# Mutating a nanobody against a bacterial ABM domain-containing protein

Target sequence: MFGRVGIIKHTGDTDEILKILRSKEDLFQSADGLISVTYIKISDSEFLGLSQWETKQDMENAASLVQEIMSNFMDKIAEPPMFKEGEIGYQFKK

Starting nanobody: QVQLQESGGGSVQAGGSLRLSCVASGSDIRGYLMDWYRQAPGKQRELVAGISSDGRIKYGDFVKGRFTISRDNAKNTVYLQMDSLKPEDTAVYYCAALGTRGSEIIGLYWGHGTQVTVSS

This is the structural model for those sequences.
């Protein structure tokens, strides 16, 4: 399993952006190998995205998903997001 | 580092046509999402059209088939063909680029804009 995390800083409103992202469930459903996506509101101007994939290749094949998601708030991005990615070393669900 | 230069704006009568170009320099746009946005005075910037690195296209609802986005990766250029122009299309049109390398975002860039004026 493979994960990606990114922090998005913006000049808009985080609640409005998250509302847009929630409306994209069909896009997430169509992404082969996507296990989960999580968004965390950090502040009114900042949020975190975390995705989990069956394989690194599945995540890399989803470049168009990343572009489609970002196209919904590109005009509000304050600075280029930085993403980190790696193998998922441990996950616990109670 | 990518620089975007828009061109092709100008004044035109309602019902007329314009073709906007956005030439990128500093990097190959093959892996980039390329968008056109517009902003009229006193209004928020809005998406006009976008074309992803794999060729997927989307348009703002107001376009209603009047505009066509295309890209020419060999010329490092994206185009917006605007037909059946209306006075409400009057705005500054901006080119924007979102760069990806695989799944990584490597940059987000904006052009300086080109004015489009449609008179009735």
């Amino acid at each position: 399993m493979f994960g990606r995390v990114g922090i998005i800083k913006h000049t808009g409103d985080t609640d409005e952006i998250l509302k847009i992202l929630r409306s994209k469930e069909d896009l997430f459903q169509s992404a082969d190998g996507l296990i989960s996506v999580t968004y965390i509101k950090i502040s009114d101007s900042e949020f975190l995205g975390l995705s989990q994939w069956e394989t690194k290749q599945d995540m890399e094949n989803a470049a168009s998903l990343v572009q489609e998601i970002m196209s919904n708030f590109m005009d509000k991005i304050a600075e280029p997001p930085m993403f980190k990615e790696g193998e998922i070393g441990y996950q616990f669900k109670k | 580092q990518v620089q975007l230069q828009e061109s092709g704006g100008g004044s035109v009568q309602a019902g007329g046509s314009l073709r906007l170009s956005c030439v990128a320099s500093g990097s190959d746009i093959r892996g980039y999402l390329m968008d056109w946005y517009r902003q009229a005075p006193g209004k928020q910037r809005e998406l006009v059209a976008g074309i992803s690195s794999d060729g997927r296209i989307k348009y703002g609802d107001f376009v209603k088939g009047r505009f066509t986005i295309s890209r020419d990766n060999a010329k490092n250029t994206v185009y917006l063909q605007m037909d059946s122009l209306k006075p409400e299309d009057t705005a500054v049109y901006y080119c924007a680029a979102l760069g990806t390398r695989g799944s990584e975002i490597i940059g987000l860039y904006w052009g300086h804009g080109t004015q489009v004026t449609v008179s009735s």

The site lay mainly along the helical stretch from target Met59 to Asp75, extending to loop residues Ile77 and Pro81 and strand residues Arg4, Phe83 and Glu85. All three binder CDRs hydrogen-bonded to target Gln67, while binder Leu98, Ile105 and Leu108 covered a nonpolar patch around target Met70 and Met74.

All structures and binding outcomes here were computed, not measured. Numbering is sequential along each chain, and mutations always refer to the binder. Each step began from the best design so far, called the working design.

## 1. S52L

S52L was predicted to bind better and became the working design. In CDR2, Ser52 had only grazed target Gln67, whereas leucine rested against both Gln67 and Glu68. The larger side chain probably helped by covering the nonpolar stems of these polar residues.

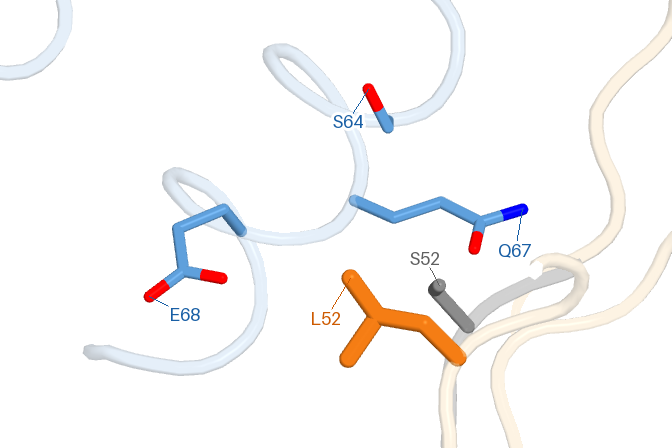
S52L beside target Ser64, Gln67 and Glu68, with the old side chain gray, the new one orange and target residues blue. Throughout, dashed lines are the polar contacts of just the one model drawn; the description keeps to bonds found in a majority of the models.

## 2. L33V, L52S, S103D

With L33V, L52S and S103D, predicted binding was far worse. No reliable complex emerged, so only the earlier contacts offered clues. Valine shortened a CDR1 side chain lying against target Gln67 and Ser71, and L52S undid step 1. In CDR3, Ser103 had hydrogen-bonded to target Arg4 and the Met59 backbone, an arrangement that aspartate, lacking a hydroxyl donor, might not preserve.

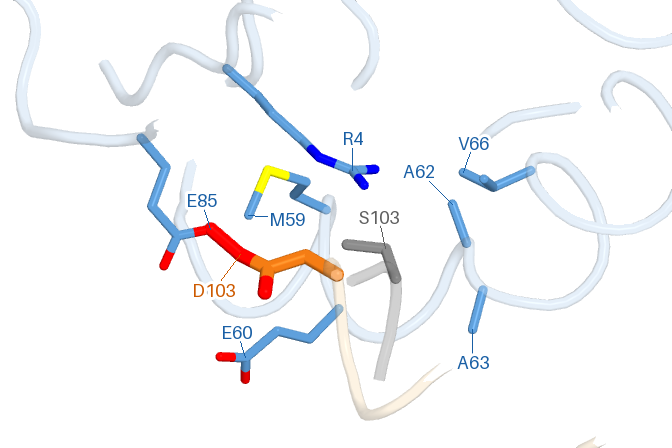
S103D among target Arg4, Met59, Glu60 and Ala62.

## 3. S53T

The conservative CDR2 mutation S53T was predicted to bind worse. Threonine kept serine's hydrogen bonds to target Gln67 and added packing, but binder Gly31 lost its backbone bond to that glutamine. The extra methyl may have disturbed a tight polar cluster, outweighing new contacts elsewhere.

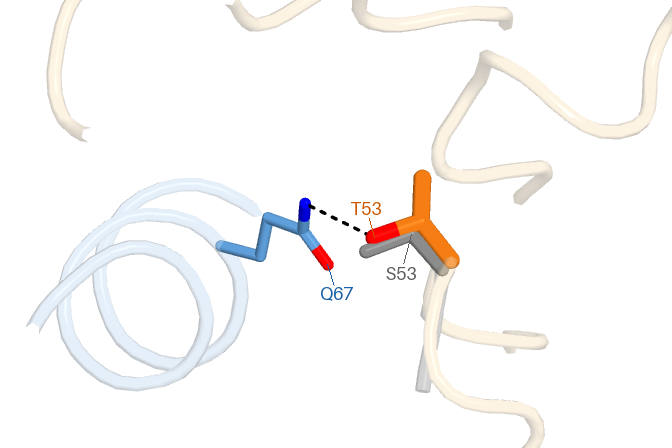
S53T next to target Gln67.

## 4. L52I, L98D, L108R

Combining L52I, L98D and L108R made predicted binding far worse. The variant could not be placed with confidence. In CDR3, Leu98 had covered target Met70 and Met74, and Leu108 had covered target Met74 and Ile77. Putting charges on this greasy surface was a likely cause, though the isoleucine could have contributed.

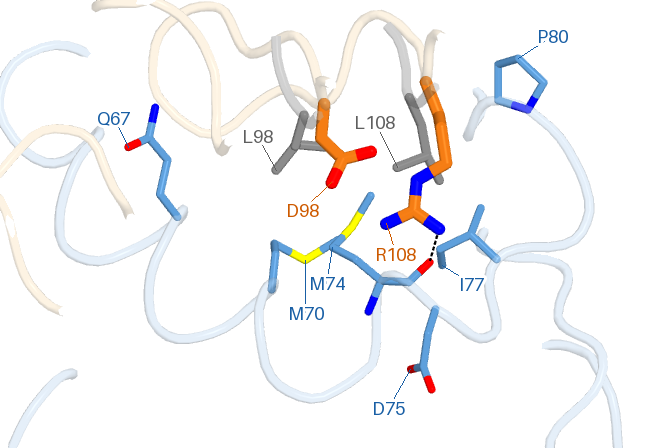
L98D and L108R near target Met70, Met74 and Ile77.

## 5. S103Y, L108F

The CDR3 pair S103Y and L108F was predicted to bind worse. Tyrosine reached target Trp53 and Val66 but gave up serine's side-chain hydrogen bonds to target Arg4 and the Met59 backbone. Phenylalanine kept leucine's partners, so the lost bonds seemed the likelier cost, although neither mutation was tried alone.

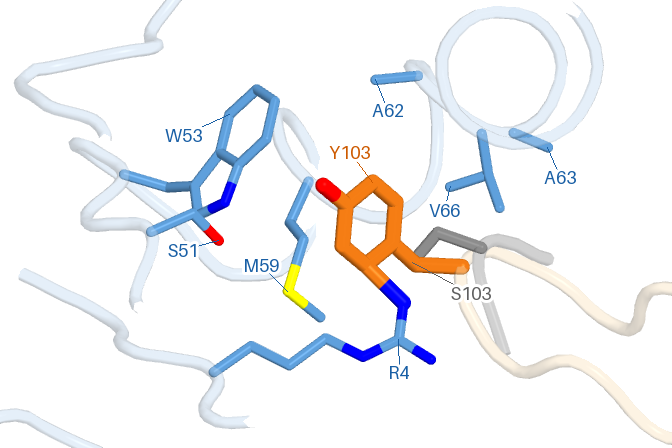
S103Y with target Arg4, Trp53, Met59 and Val66.

## 6. D35Y, T100S

D35Y with T100S gave a far worse binding prediction, and no dependable pose. Asp35 in CDR1 had sat against target Met74, where a tyrosine ring might not fit. Thr100 in CDR3 had both hydrogen-bonded to and leaned on target Gln67, and serine removed its methyl group. This step could not separate the two effects.

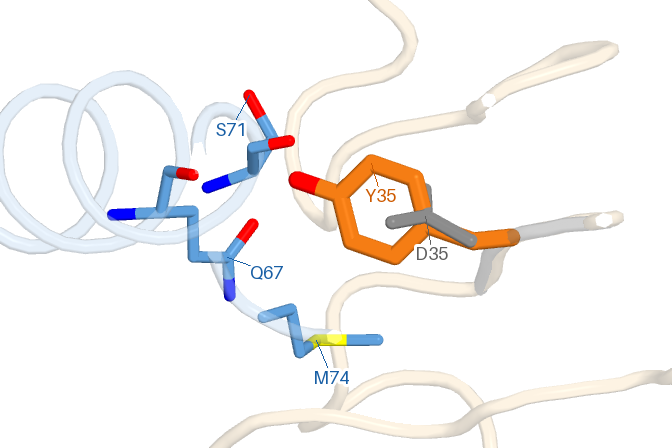
D35Y laid onto the earlier design's pose, near target Gln67, Ser71 and Met74.

## 7. Y32R, A96K

The variant carrying Y32R and A96K was predicted to bind worse. Position 32 in CDR1 stayed at the fringe of target Gln67. Lys96 in CDR3 hydrogen-bonded to the backbone of target Met74 and Ile77, where alanine had hardly made contact, but binder Gly31 lost its bond to target Gln67. Partly burying a charge may have cost more than the new bonds returned.

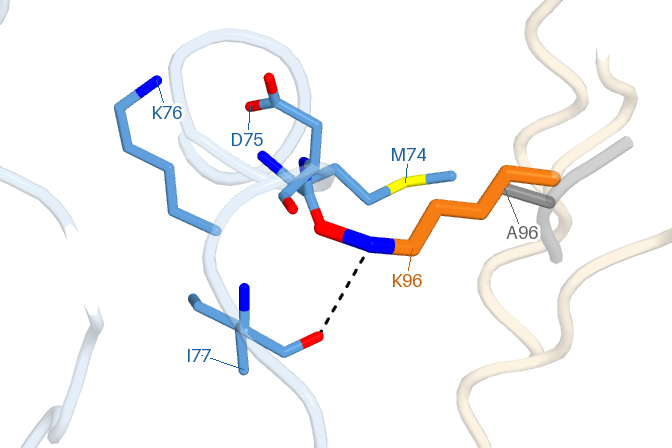
A96K beside target Met74, Asp75 and Ile77.

## 8. S53R

Predicted binding was worse with S53R. Arginine lay along target Ala63 and Gln67 and kept the backbone hydrogen bond, but serine's side-chain bond to the glutamine disappeared. Together with step 3, this suggested that the position suited a small, unbranched hydroxyl side chain.

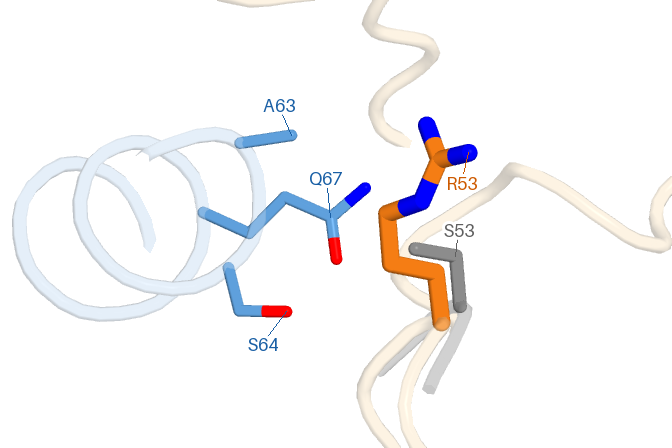
S53R near target Ala63, Ser64 and Gln67.

## 9. R101E, G102K, E104R

Together, the CDR3 mutations R101E, G102K and E104R were predicted to bind better, and they joined Leu52 in the working design. Binder Glu104 had faced the like charge of target Glu85; arginine formed a salt bridge there, despite lying near target Arg4. Lys102 reached target Glu60, which glycine had only brushed, and its backbone bonded to target Arg4. Position 101 had no lasting contact before or after. Better charge matching plausibly explained the group's gain.

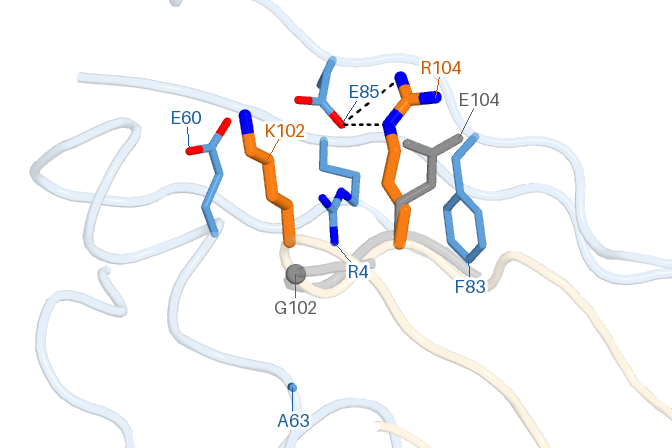
E104R and G102K with target Arg4, Glu60 and Glu85.

## 10. D35Y

On its own, D35Y was predicted to bind far worse. Tyrosine kept the contact with target Met74, added one with Ser71 and bonded to the Gln67 backbone. However, binder Gly31, Leu33 and Tyr37 lost their respective contacts with target Gln67, Ser71 and Asp75. The ring apparently made room for itself at its neighbours' expense.

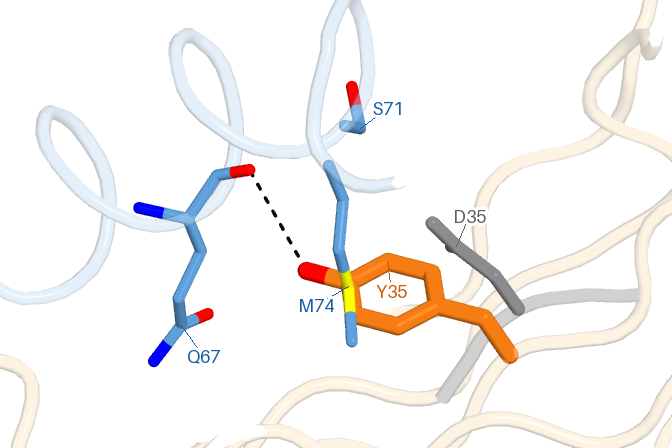
D35Y beside target Gln67, Ser71 and Met74.

## 11. D35N, L52Y, I105V

A far worse binding prediction followed D35N, L52Y and I105V. The first two kept their packing partners. In CDR3, however, Ile105 had nestled among target Val66, Met70, Pro81 and Phe83, and valine only skimmed the last two. Binder Thr100 and Lys102 also lost hydrogen bonds. An underfilled hydrophobic pocket was the most plausible explanation, though I105V was not isolated.

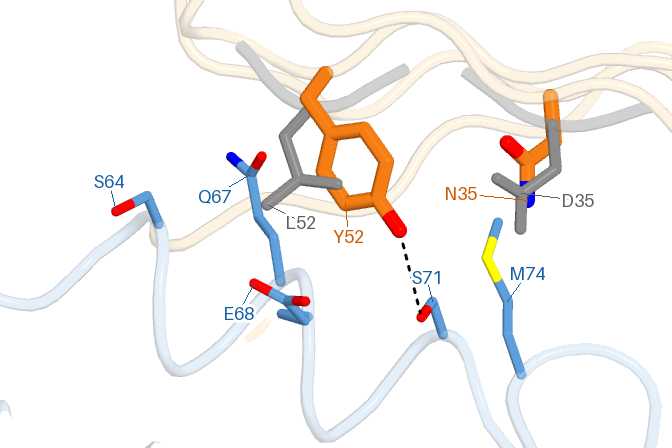
L52Y and D35N along target Gln67, Glu68, Ser71 and Met74.

## 12. L108W

L108W left predicted binding essentially unchanged and was not kept. Tryptophan retained target Ile77 but traded Met74 for Glu79, Pro80 and Pro81, while binder Ile105 lost touch with target Pro81. This CDR3 position seemed to have room for a large ring, with gains and losses roughly cancelling.

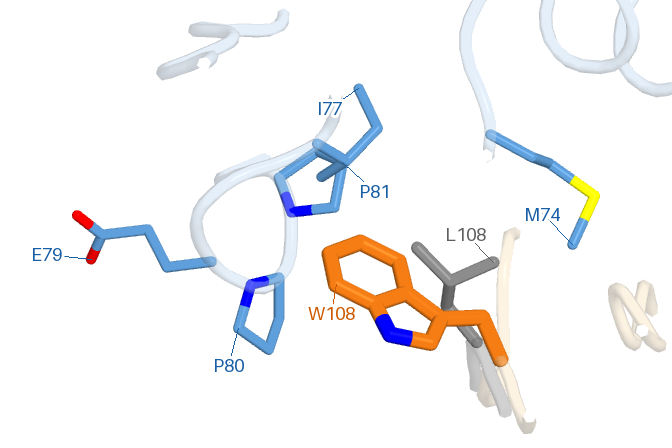
L108W with target Met74, Ile77, Glu79, Pro80 and Pro81.

## 13. D35A, R56H

With D35A and R56H, the nanobody was predicted to bind better, and both entered the working design. Ala35 made less contact with target Met74 than aspartate had. In CDR2, Arg56 had grazed target Ser64 and Glu68, and histidine grazed only the latter. The contacts did not explain the gain; removing a carboxylate from beside a nonpolar methionine was one possibility.

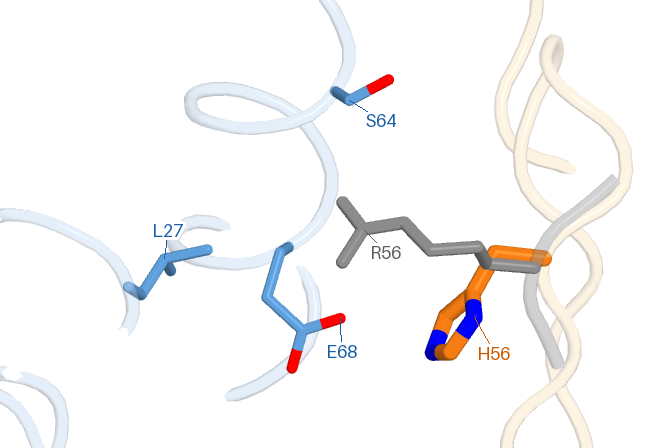
R56H near target Leu27, Ser64 and Glu68.

## 14. Y32N, D54S, I105M

Y32N, D54S and I105M together were predicted to bind far worse, and the nanobody shifted on the target. Position 32 remained peripheral. In CDR2, Ser54 lacked aspartate's hydrogen bond to target Ser64, while binder Met105 kept none of isoleucine's pocket contacts. Flexible methionine may have been a poor substitute for a branched anchor, although the shift made individual effects hard to assign.

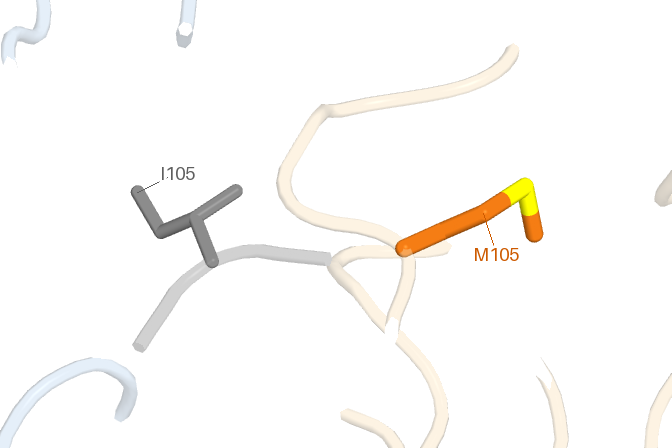
I105M, with the old binder laid onto the new pose.

## 15. L98Y, R104F

After L98Y and R104F, predicted binding was far worse, with no trustworthy pose to inspect. Phenylalanine could supply neither Arg104's salt bridge to target Glu85 nor its hydrogen bond to the target Phe83 backbone. Tyrosine may also have been too bulky for leucine's place against target Met70 and Met74.

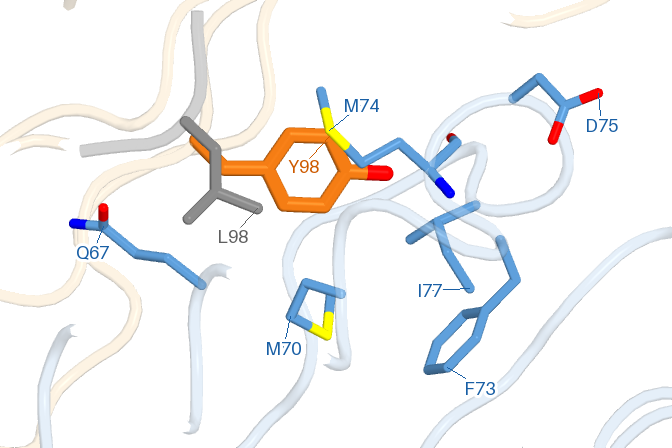
L98Y among target Met70, Phe73, Met74 and Ile77.

## 16. L52Y

L52Y alone was predicted to bind about as well as the working design, so leucine stayed. Tyrosine still covered target Gln67 and Glu68 and hydrogen-bonded to target Ser71, but binder Leu33 and Lys58 lost their contacts with that serine. This apparently even trade suggested that the loss in step 11 owed more to the other mutations.

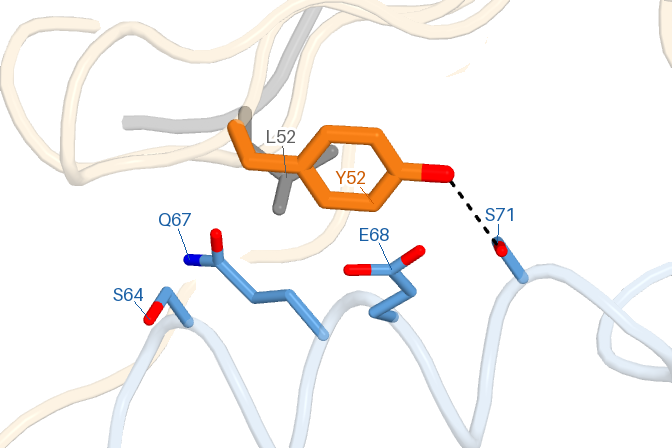
L52Y beside target Ser64, Gln67, Glu68 and Ser71.

## The final design and what the target wants

The best design came from step 13 and carried D35A, S52L, R56H, R101E, G102K and E104R. It was predicted to bind far better than the start, with a confidently modelled interface.

Final nanobody: QVQLQESGGGSVQAGGSLRLSCVASGSDIRGYLMAWYRQAPGKQRELVAGILSDGHIKYGDFVKGRFTISRDNAKNTVYLQMDSLKPEDTAVYYCAALGTEKSRIIGLYWGHGTQVTVSS

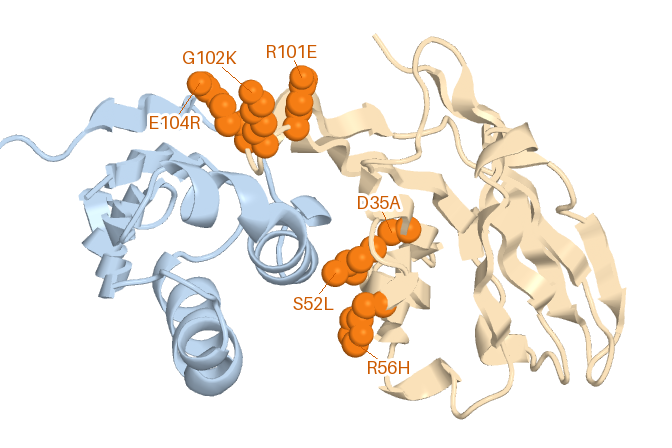
The final complex, with the target pale blue, the binder pale orange and side chains that differ from the start as orange spheres.

The predictions favored a nonpolar CDR3 core: Leu98 and Leu108 around target Met74, and Ile105 among target Val66, Met70, Pro81 and Phe83. Position 108 tolerated tryptophan, but every variant altering 98 or 105 fared far worse, always with other mutations present.

Around target Gln67, they favored hydrogen bonds from binder Ser53, Thr100 and the Gly31 backbone, with leucine or tyrosine alongside at 52. Near target Arg4, Glu60 and Glu85, they favored binder Ser103 flanked by positive Lys102 and Arg104, a pair introduced together with Glu101. At binder position 35 they favored alanine, tested only alongside His56.

The predictions argued against a bulky ring at 35, larger side chains at 53 and, less directly, charges on the methionine patch. Added contacts often failed to help when they displaced existing ones.